Biochemist: The target is the NUDIX domain-containing protein from Candidatus Aenigmatarchaeota archaeon, and the binder is a small designed protein.
Target sequence: MKIPRIVASVILKKENKILLVKEVLEDFNEHWIFPGGGVDFGETIFDAAKREVKEEIGLDIEIKEFLGFKEAIFPKYDYHTLIFFFMAEPLNNKIIKSDKILDARYFTKEEIKNLKLVQSAEWILEDVYKKGILG
Starting binder sequence: MTRKEKLFELFEYFLEDLKEENPNISDDEVFEEMISIFSDGGGDNGELFSKDTRKVWEEFLEERRKQ

Here is the predicted structure of the unmutated complex.
Amino acid sequence: MKIPRIVASVILKKENKILLVKEVLEDFNEHWIFPGGGVDFGETIFDAAKREVKEEIGLDIEIKEFLGFKEAIFPKYDYHTLIFFFMAEPLNNKIIKSDKILDARYFTKEEIKNLKLVQSAEWILEDVYKKGILG
Amino acid sequence: MTRKEKLFELFEYFLEDLKEENPNISDDEVFEEMISIFSDGGGDNGELFSKDTRKVWEEFLEERRKQ
């Protein structure tokens, strides 16, 4: 049995929009997801969030709030992920996509309604909307 | 187990599980739900679903139909 994977996921807000990305993975390239990734051994989850956003889209961020966590647990298939969600703001504006990122864009609340999202993104956005983060 | 064999096992699991919950769920809806769940992990979990997963799913459905 493998150990759980811990993921830092970042809801990056600018001017009532949030940033979503598409990854280049062939079977997942139609879904939008929040930028983020696995926590490396020896770093804090906050350092992981900052590192992953910088690596994926070239943005430095300031973490403002912890929004919650979600688990996806399928031990039969060696899949166990714990996803922590942070609200953050960008410290610079130029998006520079890594080779792993097909697209990265800011969306308004209305625009997000038309996107195909991964399950965890749909889940946390309900709380984001209830809190009025996007107006 | 090969990647294809592992995918067939997983496909069988989700097909049976989701249709039990919703007997009217379409095959396409089962596939999309599965992809949506496993897309969050990235990294090593993405290797199972890294390419041609839709093609393998269609092969799986064809093989089930013959039975």
Every structure, and every change in binding, is computed here rather than measured.

Biochemist: The first variant carries two swaps, p.Leu10Phe and p.Thr53Ile. Leu10, in the binder's first helix, packs against the target's Tyr77. Thr53, at the start of the third helix, hydrogen-bonds to the target's Asp27 through both backbone and side chain. What happens?

Structural biologist: Predicted binding is weaker than for the starting design, which remains the running best. The model finds no reliable placement for the variant, so new contacts can't be read. Isoleucine has no hydroxyl to replace threonine's side-chain hydrogen bond, which may contribute, but the swaps came together.

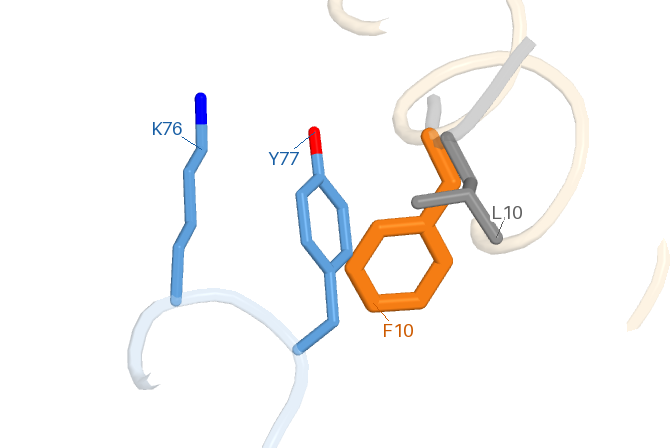
The p.Leu10Phe variant laid onto the earlier design's pose, with the old side chain gray, the new one orange, and the target's Lys76 and Tyr77 blue. Here and below, any dashes link polar atoms that lie close in one sampled model; a bond that most other predictions lack is treated as absent in the text.

Biochemist: Next come p.Tyr13Asp and p.Lys66Ala. Tyr13, in the first helix, only grazes the target's Phe74 and Tyr77. Lys66, near the end of the third helix, has no steady contact.

Structural biologist: Predicted binding is essentially unchanged, so neither swap is kept. Asp13 rests against the target's Lys76, and the binder's Asp17 forms a salt bridge with that same lysine. Phe14, meanwhile, loses its packing on Phe74. The gain in charge pairing probably offsets the lost nonpolar contact.

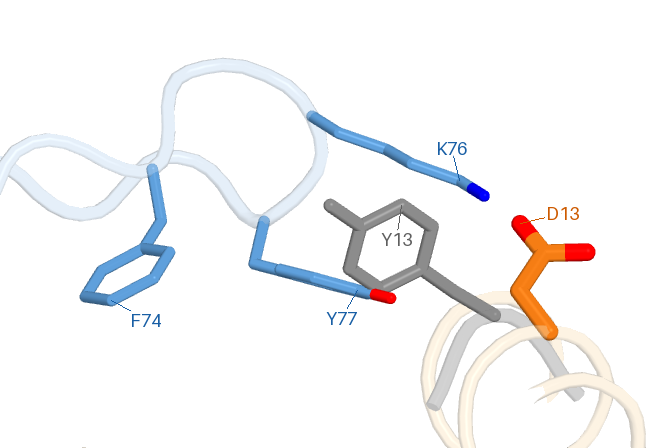
Close-up of p.Tyr13Asp with the target's Phe74, Lys76 and Tyr77.

Biochemist: Now a single swap, p.Glu32Ser, in the second helix. Glu32 forms a salt bridge with the target's Lys116 but also sits near the target's Glu30, which has the same charge. Which effect matters more?

Structural biologist: The modelled interface improves without the glutamate, and Ser32 joins the running best. Serine hydrogen-bonds to the target's His31 through its backbone and its side chain. Relief from the repulsion by Glu30 likely outweighs the lost salt bridge.

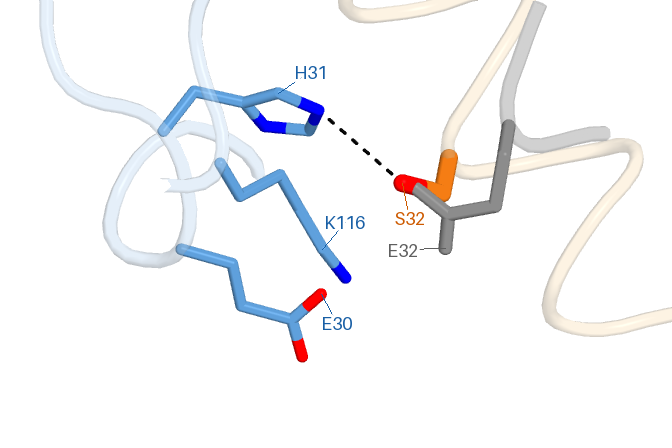
Close-up of p.Glu32Ser with the target's Glu30, His31 and Lys116.

Biochemist: On that background, p.Ile35Leu and p.Gly43Leu are tried together. Ile35, in the second helix, packs on the target's Asp27, Phe28 and His31. Gly43, in the loop that follows, makes a backbone hydrogen bond to Glu23.

Structural biologist: This pair is predicted to bind more weakly, and the running best stands. The variant has no trustworthy modelled position. Both new residues are nonpolar, so polarity alone doesn't account for the loss, and the contacts can't say which swap is responsible.

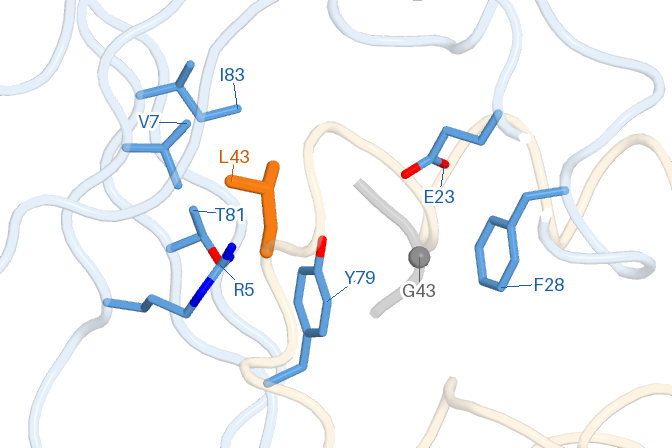
The p.Gly43Leu variant laid onto the earlier design's pose, with the target's Glu23, Phe28 and Tyr79 among the residues drawn.

Biochemist: Then p.Lys6His and p.Leu48Val. Lys6, in the first helix, forms a salt bridge with the target's Asp78. Leu48, in the long loop, packs on Tyr77.

Structural biologist: The modelled interface deteriorates, so both old residues stay. His6 still touches Asp78 but the salt bridge is gone, and Val48 makes only slight contact with Tyr77 and Asp78. Ser32 also loses its hydrogen bonds to His31. Histidine is mostly uncharged at neutral pH, so weaker charge pairing is a plausible part of the loss.

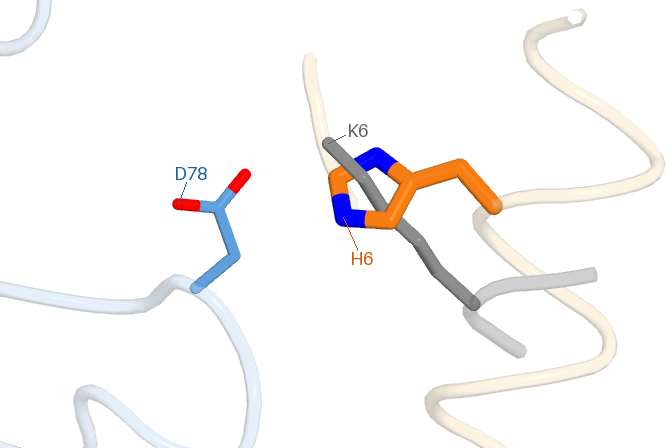
Close-up of p.Lys6His with the target's Asp78.

Biochemist: Here is another single swap, p.Phe38Ala. Phe38 sits at the end of the second helix and packs on the target's Phe74 and Tyr79.

Structural biologist: Predicted binding is much weaker, and Phe38 remains. The model no longer settles on a dependable pose. Alanine is far smaller and has no aromatic ring, so it probably leaves those two target aromatics without a partner.

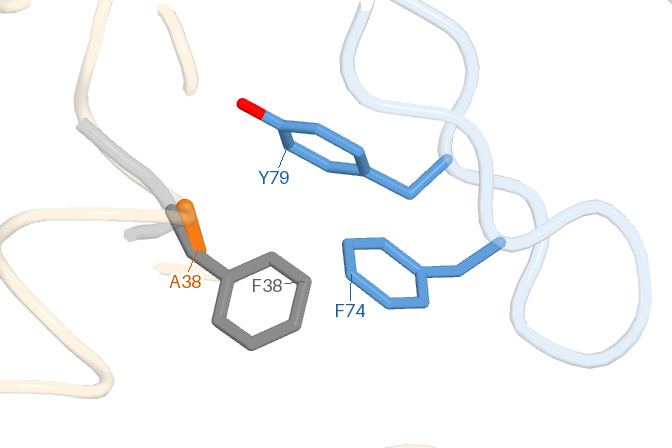
Close-up of p.Phe38Ala with the target's Phe74 and Tyr79.

Biochemist: What if position 38 stays large and nonpolar? This variant has p.Phe38Leu, together with p.Glu9Asp. Glu9, in the first helix, packs on the target's Tyr77 and forms a salt bridge with Lys76.

Structural biologist: It is also predicted to bind more weakly than the running best, which is unchanged. Again there is no pose firm enough to show new contacts. Leucine lacks phenylalanine's ring, which may matter beside Phe74 and Tyr79, but the aspartate could share the blame.

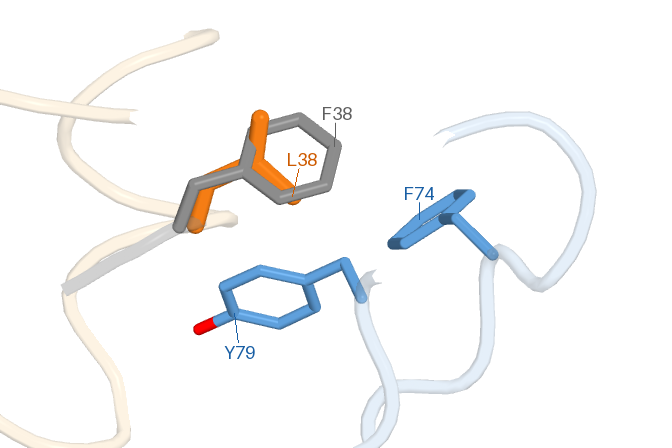
Close-up of p.Phe38Leu with the target's Phe74 and Tyr79.

Biochemist: Back to position 35, with p.Ile35Val plus p.Glu47Ser. Ile35 still packs on Asp27, Phe28 and His31 of the target. Glu47, in the loop, has no steady contact.

Structural biologist: Predicted binding is stronger, so Val35 and Ser47 are both carried forward. Val35 keeps Phe28 and His31 but leaves Asp27, while Ser47 now packs on the target's Tyr79. Valine is slightly smaller yet still nonpolar, which seems to suit this spot, though the pair doesn't reveal each swap's share.

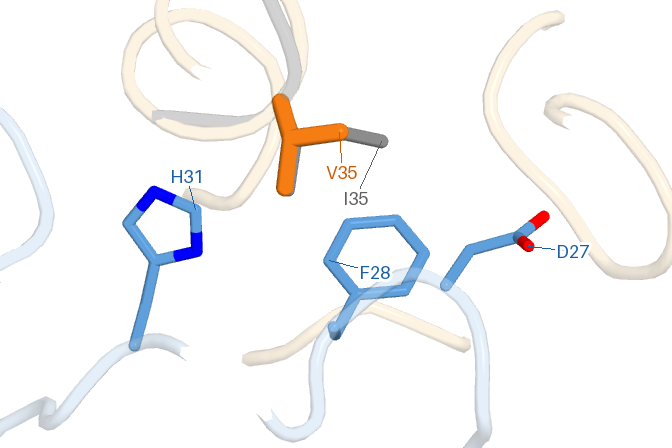
Close-up of p.Ile35Val with the target's Asp27, Phe28 and His31.

Biochemist: With those in place, p.Gly43Leu returns, now beside p.Asn45Glu. Gly43 still has its backbone hydrogen bond to Glu23, and Asn45, in the same loop, packs on the target's Arg5.

Structural biologist: The modelled interface is worse, and the running best holds. Leu43 keeps the hydrogen bond and adds packing on the target's Leu25, but Glu45 has no steady contact. Nearby, Asp44 gains a salt bridge with Arg5 while Asp40 loses a backbone hydrogen bond to it. These mixed changes don't explain the result.

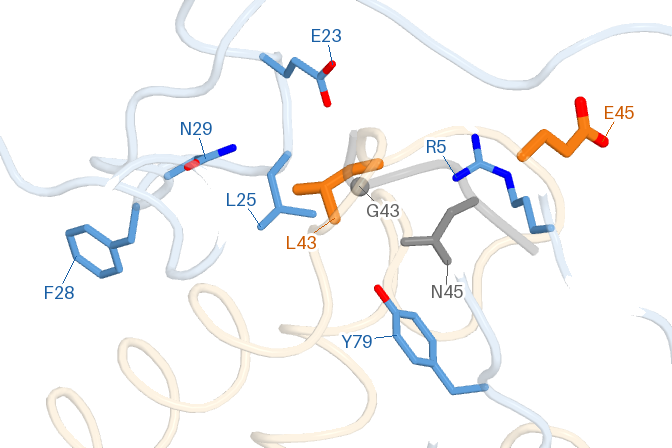
Close-up of p.Gly43Leu and p.Asn45Glu with the target's Arg5, Glu23 and Leu25 among the residues drawn.

Biochemist: Next are p.Gly41Gln and p.Phe49Leu, both in the loop. Gly41 lies lightly against the target's Arg5, Val7, Ile33, Gly36 and Gly37. Phe49 has only slight contact with Phe28.

Structural biologist: Predicted binding is much weaker, and neither swap is kept. Yet Gln41 gains contacts: it packs on Val7, Ile33 and Gly36 and hydrogen-bonds to Ser9 and to the backbone of Phe34. Asp40, however, loses backbone hydrogen bonds to Arg5 and Tyr79. A side chain much bulkier than glycine's may disturb this close-fitting loop.

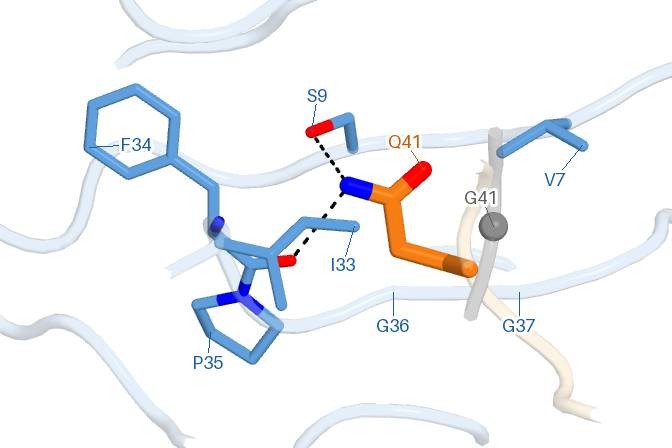
Close-up of p.Gly41Gln with the target's Val7, Ser9, Ile33 and Phe34 among the residues drawn.

Biochemist: Another pair is p.Lys6Arg with p.Asn45Phe. Lys6 has its salt bridge with Asp78 but also lies near the target's Lys2, a like charge. Asn45 packs on Arg5.

Structural biologist: This variant is predicted to bind more weakly, leaving the running best in place. Arg6 keeps the salt bridge, and Phe45 moves to the target's Tyr79. The whole pose shifts, though, and both Val35 and Ser39 lose their packing on Phe28. Charge at position 6 is preserved, so it can't explain the loss.

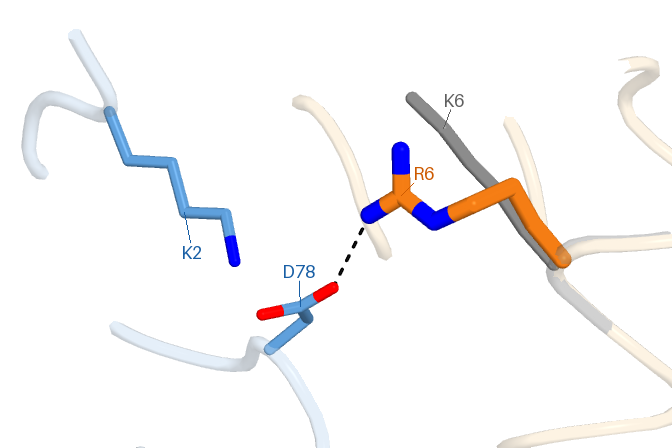
Close-up of p.Lys6Arg, with the old binder laid onto the new pose and the target's Lys2 and Asp78 drawn.

Biochemist: Then p.Gly41Gln is paired with p.Asp52Lys. Gly41 has the same light contacts as before, and Asp52, at the start of the third helix, makes a backbone hydrogen bond to the target's Asp27.

Structural biologist: The modelled interface deteriorates badly, and the running best is unchanged. No credible placement emerges. Glutamine's extra bulk at position 41 is again a possible cause, but the charge reversal at position 52 clouds the comparison.

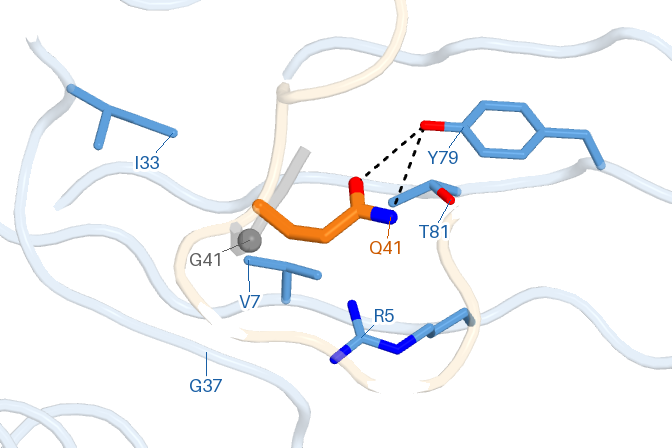
Close-up of p.Gly41Gln with the target's Arg5, Val7, Ile33 and Tyr79 among the residues drawn.

Biochemist: Now p.Tyr13Asp is retried, this time with p.Gly43Ala. Tyr13 barely meets the target's Tyr77, while Gly43 offers its backbone hydrogen bond to Glu23.

Structural biologist: Predicted binding is stronger, and the running best takes on Asp13 and Ala43. Asp13 forms a salt bridge with Lys76 and a hydrogen bond to Tyr77. Ala43 keeps its hydrogen bond and packs on Leu25 and Phe28. Opposite charges at Asp13 and Lys76 probably help, but alanine may contribute as much.

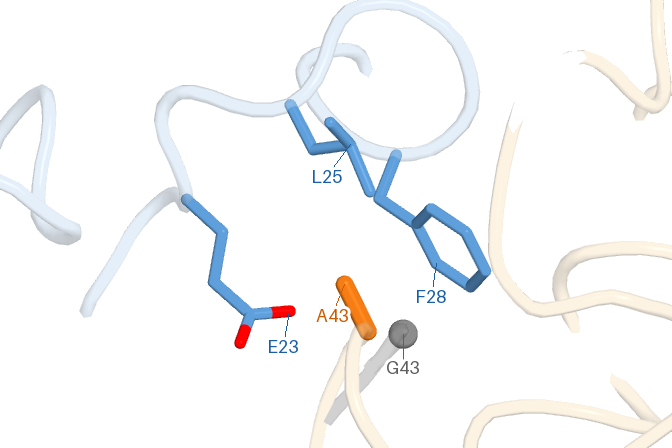
Close-up of p.Gly43Ala with the target's Glu23, Leu25 and Phe28.

Biochemist: Would a longer acid do as well? The variant is p.Asp13Glu with p.Leu48Gln. Asp13 has the contacts just described, and Leu48 packs on Tyr77.

Structural biologist: It is predicted to bind more weakly, so aspartate and leucine stay. Glu13 packs on Lys76 without the salt bridge, which Asp17 takes over. Gln48 turns to Asp78, while Lys6 loses its salt bridge there. Glutamate has the same charge as aspartate, so size may matter at position 13, but the polar Gln48 is an equal suspect.

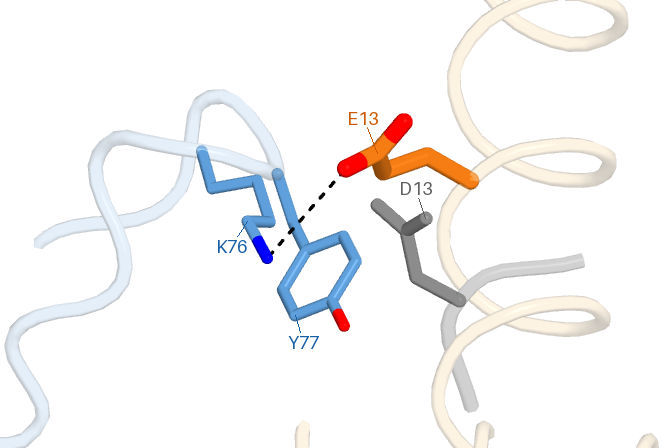
Close-up of p.Asp13Glu with the target's Lys76 and Tyr77.

Biochemist: Position 41 now changes alone, as p.Gly41Leu. The glycine still lies lightly against Arg5, Val7, Ile33, Gly36 and Gly37.

Structural biologist: Predicted binding falls sharply, and glycine is retained. Leu41 packs on Val7, Ser9, Ile33 and Gly36, but the pose shifts and Lys6 loses its salt bridge with Asp78. With no second swap to blame, the leucine is responsible, probably because of its bulk.

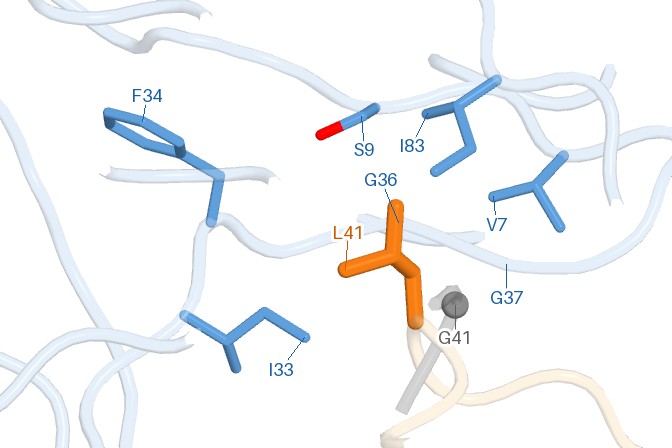
Close-up of p.Gly41Leu with the target's Val7, Ser9, Ile33 and Ile83 among the residues drawn.

Biochemist: Next, p.Lys6Asn is combined with p.Asp13Tyr, a return to the original residue at position 13. Lys6 pairs with Asp78, and Asp13 with Lys76.

Structural biologist: The modelled interface is far poorer, and the running best stays put. Asn6 and Tyr13 each make only faint contact with Tyr77. Both swaps remove a charge that had an opposite partner on the target, which likely accounts for much of the drop.

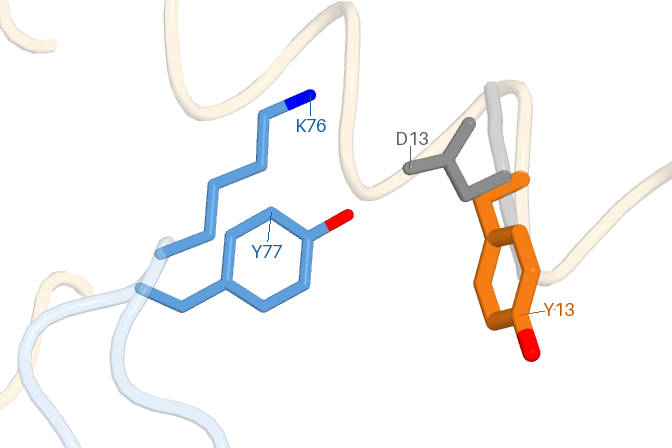
Close-up of p.Asp13Tyr with the target's Lys76 and Tyr77.

Biochemist: Then p.Glu9Leu and p.Ala43Leu. Glu9 packs on Lys76 and forms a salt bridge with it. Ala43 has its backbone hydrogen bond to Glu23 and packs on Leu25 and Phe28.

Structural biologist: Predicted binding is much stronger, and both leucines enter the running best. Leu9 packs on Lys76 and Tyr77. Leu43 keeps the hydrogen bond and packs on Glu23 and Leu25, where Phe31 and Val35 now pack too. Greater nonpolar contact probably outweighs Glu9's lost salt bridge, but the two effects can't be separated.

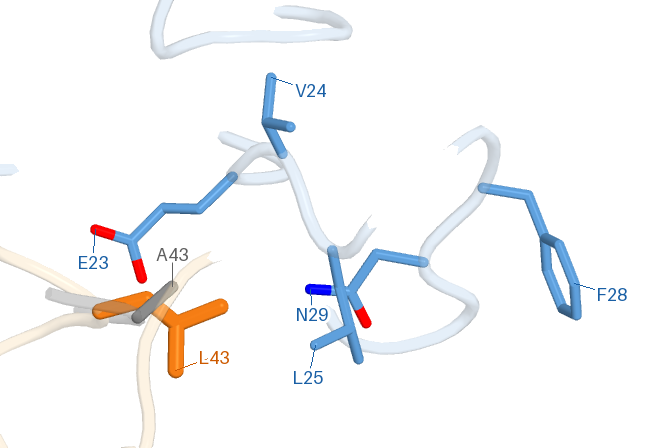
Close-up of p.Ala43Leu with the target's Glu23, Leu25 and Phe28 among the residues drawn.

Biochemist: On this background come p.Phe31Tyr and p.Gly41Ile. Phe31, in the second helix, packs on Leu25, and Gly41 makes a backbone hydrogen bond to Arg5.

Structural biologist: This pair is predicted to bind much more weakly, so it is dropped. Tyr31 has no steady contact. Ile41 packs widely, from Val7 to Gly37, but Asp40 gives up its salt bridge with Lys70 and its hydrogen bond to the backbone of Ser120. Bulk at position 41 is the likelier culprit, given the leucine result, though Tyr31 may add to it.

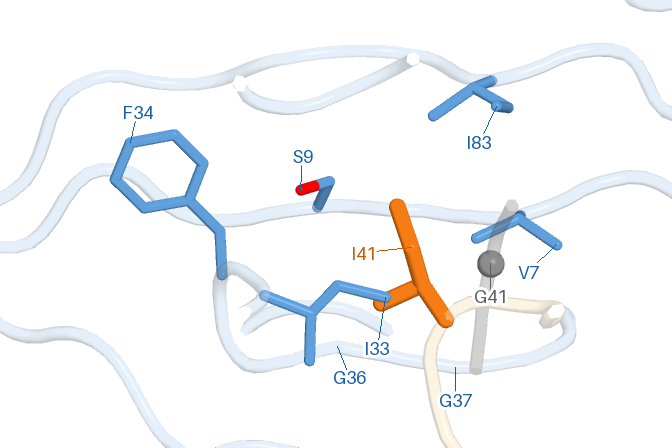
Close-up of p.Gly41Ile with the target's Val7, Ser9, Ile33 and Ile83 among the residues drawn.

Biochemist: And p.Leu9Lys with p.Asn45Asp? Leu9 packs on Lys76 and Tyr77, while Asn45 has no steady contact in the current model.

Structural biologist: Predicted binding is weaker, and the running best survives. Neither Lys9 nor Asp45 finds a steady contact, and the salt bridges of Lys6 and Asp13 disappear. Lysine at position 9 brings a positive charge towards Lys76, so repulsion is a reasonable guess.

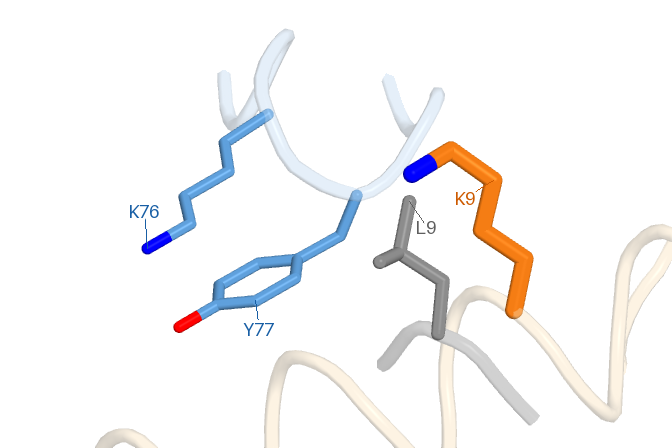
Close-up of p.Leu9Lys with the target's Lys76 and Tyr77.

Biochemist: Which design finishes as the overall best?

Structural biologist: It is the variant that brought in Leu9 and Leu43, on top of Asp13, Ser32, Val35 and Ser47. Its predicted binding is much stronger than the starting design's.
Final binder sequence: MTRKEKLFLLFEDFLEDLKEENPNISDDEVFSEMVSIFSDGGLDNGSLFSKDTRKVWEEFLEERRKQ

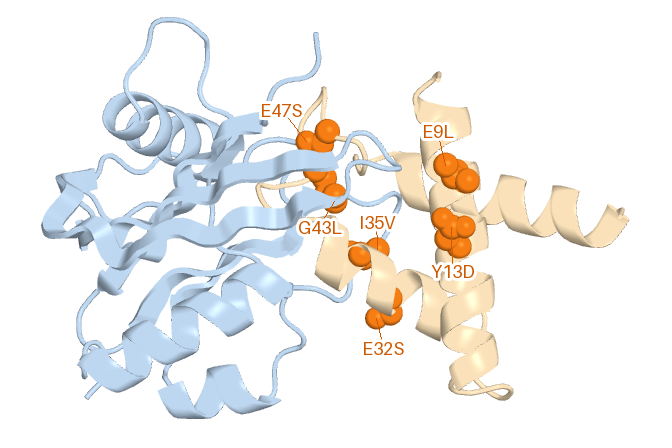
The whole final complex, with the target pale blue, the binder pale orange, and side chains that differ from the start shown as orange spheres.

Biochemist: So what does this target want from a binder?

Structural biologist: The predictions favor a large aromatic at position 38, facing the target's Phe74 and Tyr79. Alanine alone costs a great deal there, and leucine also loses, though in a pair. Position 41 should stay glycine: leucine alone is very damaging, and glutamine and isoleucine fare just as badly in pairs, even when they add contacts.

Biochemist: And the charged patch around Lys76 and Asp78?

Structural biologist: The predictions favor aspartate at position 13 for Lys76 and lysine at position 6 for Asp78. Every replacement tried for that lysine sits in a losing pair, even arginine, so charge may not be the whole story. Position 9 does best as leucine, against Lys76 and Tyr77, and lysine there is best avoided.

Biochemist: What about the surface around Leu25, Phe28 and His31?

Structural biologist: It seems to favor modest nonpolar side chains. Valine at position 35 and leucine at position 43 both belong to the best design, but each arrived with a partner, and Leu43 also appears in two losing pairs, so its value may depend on its surroundings. At position 32, a small polar serine is clearly preferred over glutamate, which sits too near Glu30. Leu48 is best left alone for now, since both of its replacements came in losing pairs. In short, the predictions favor filling the nonpolar patches, matching each charge with its opposite, and keeping bulk away from position 41.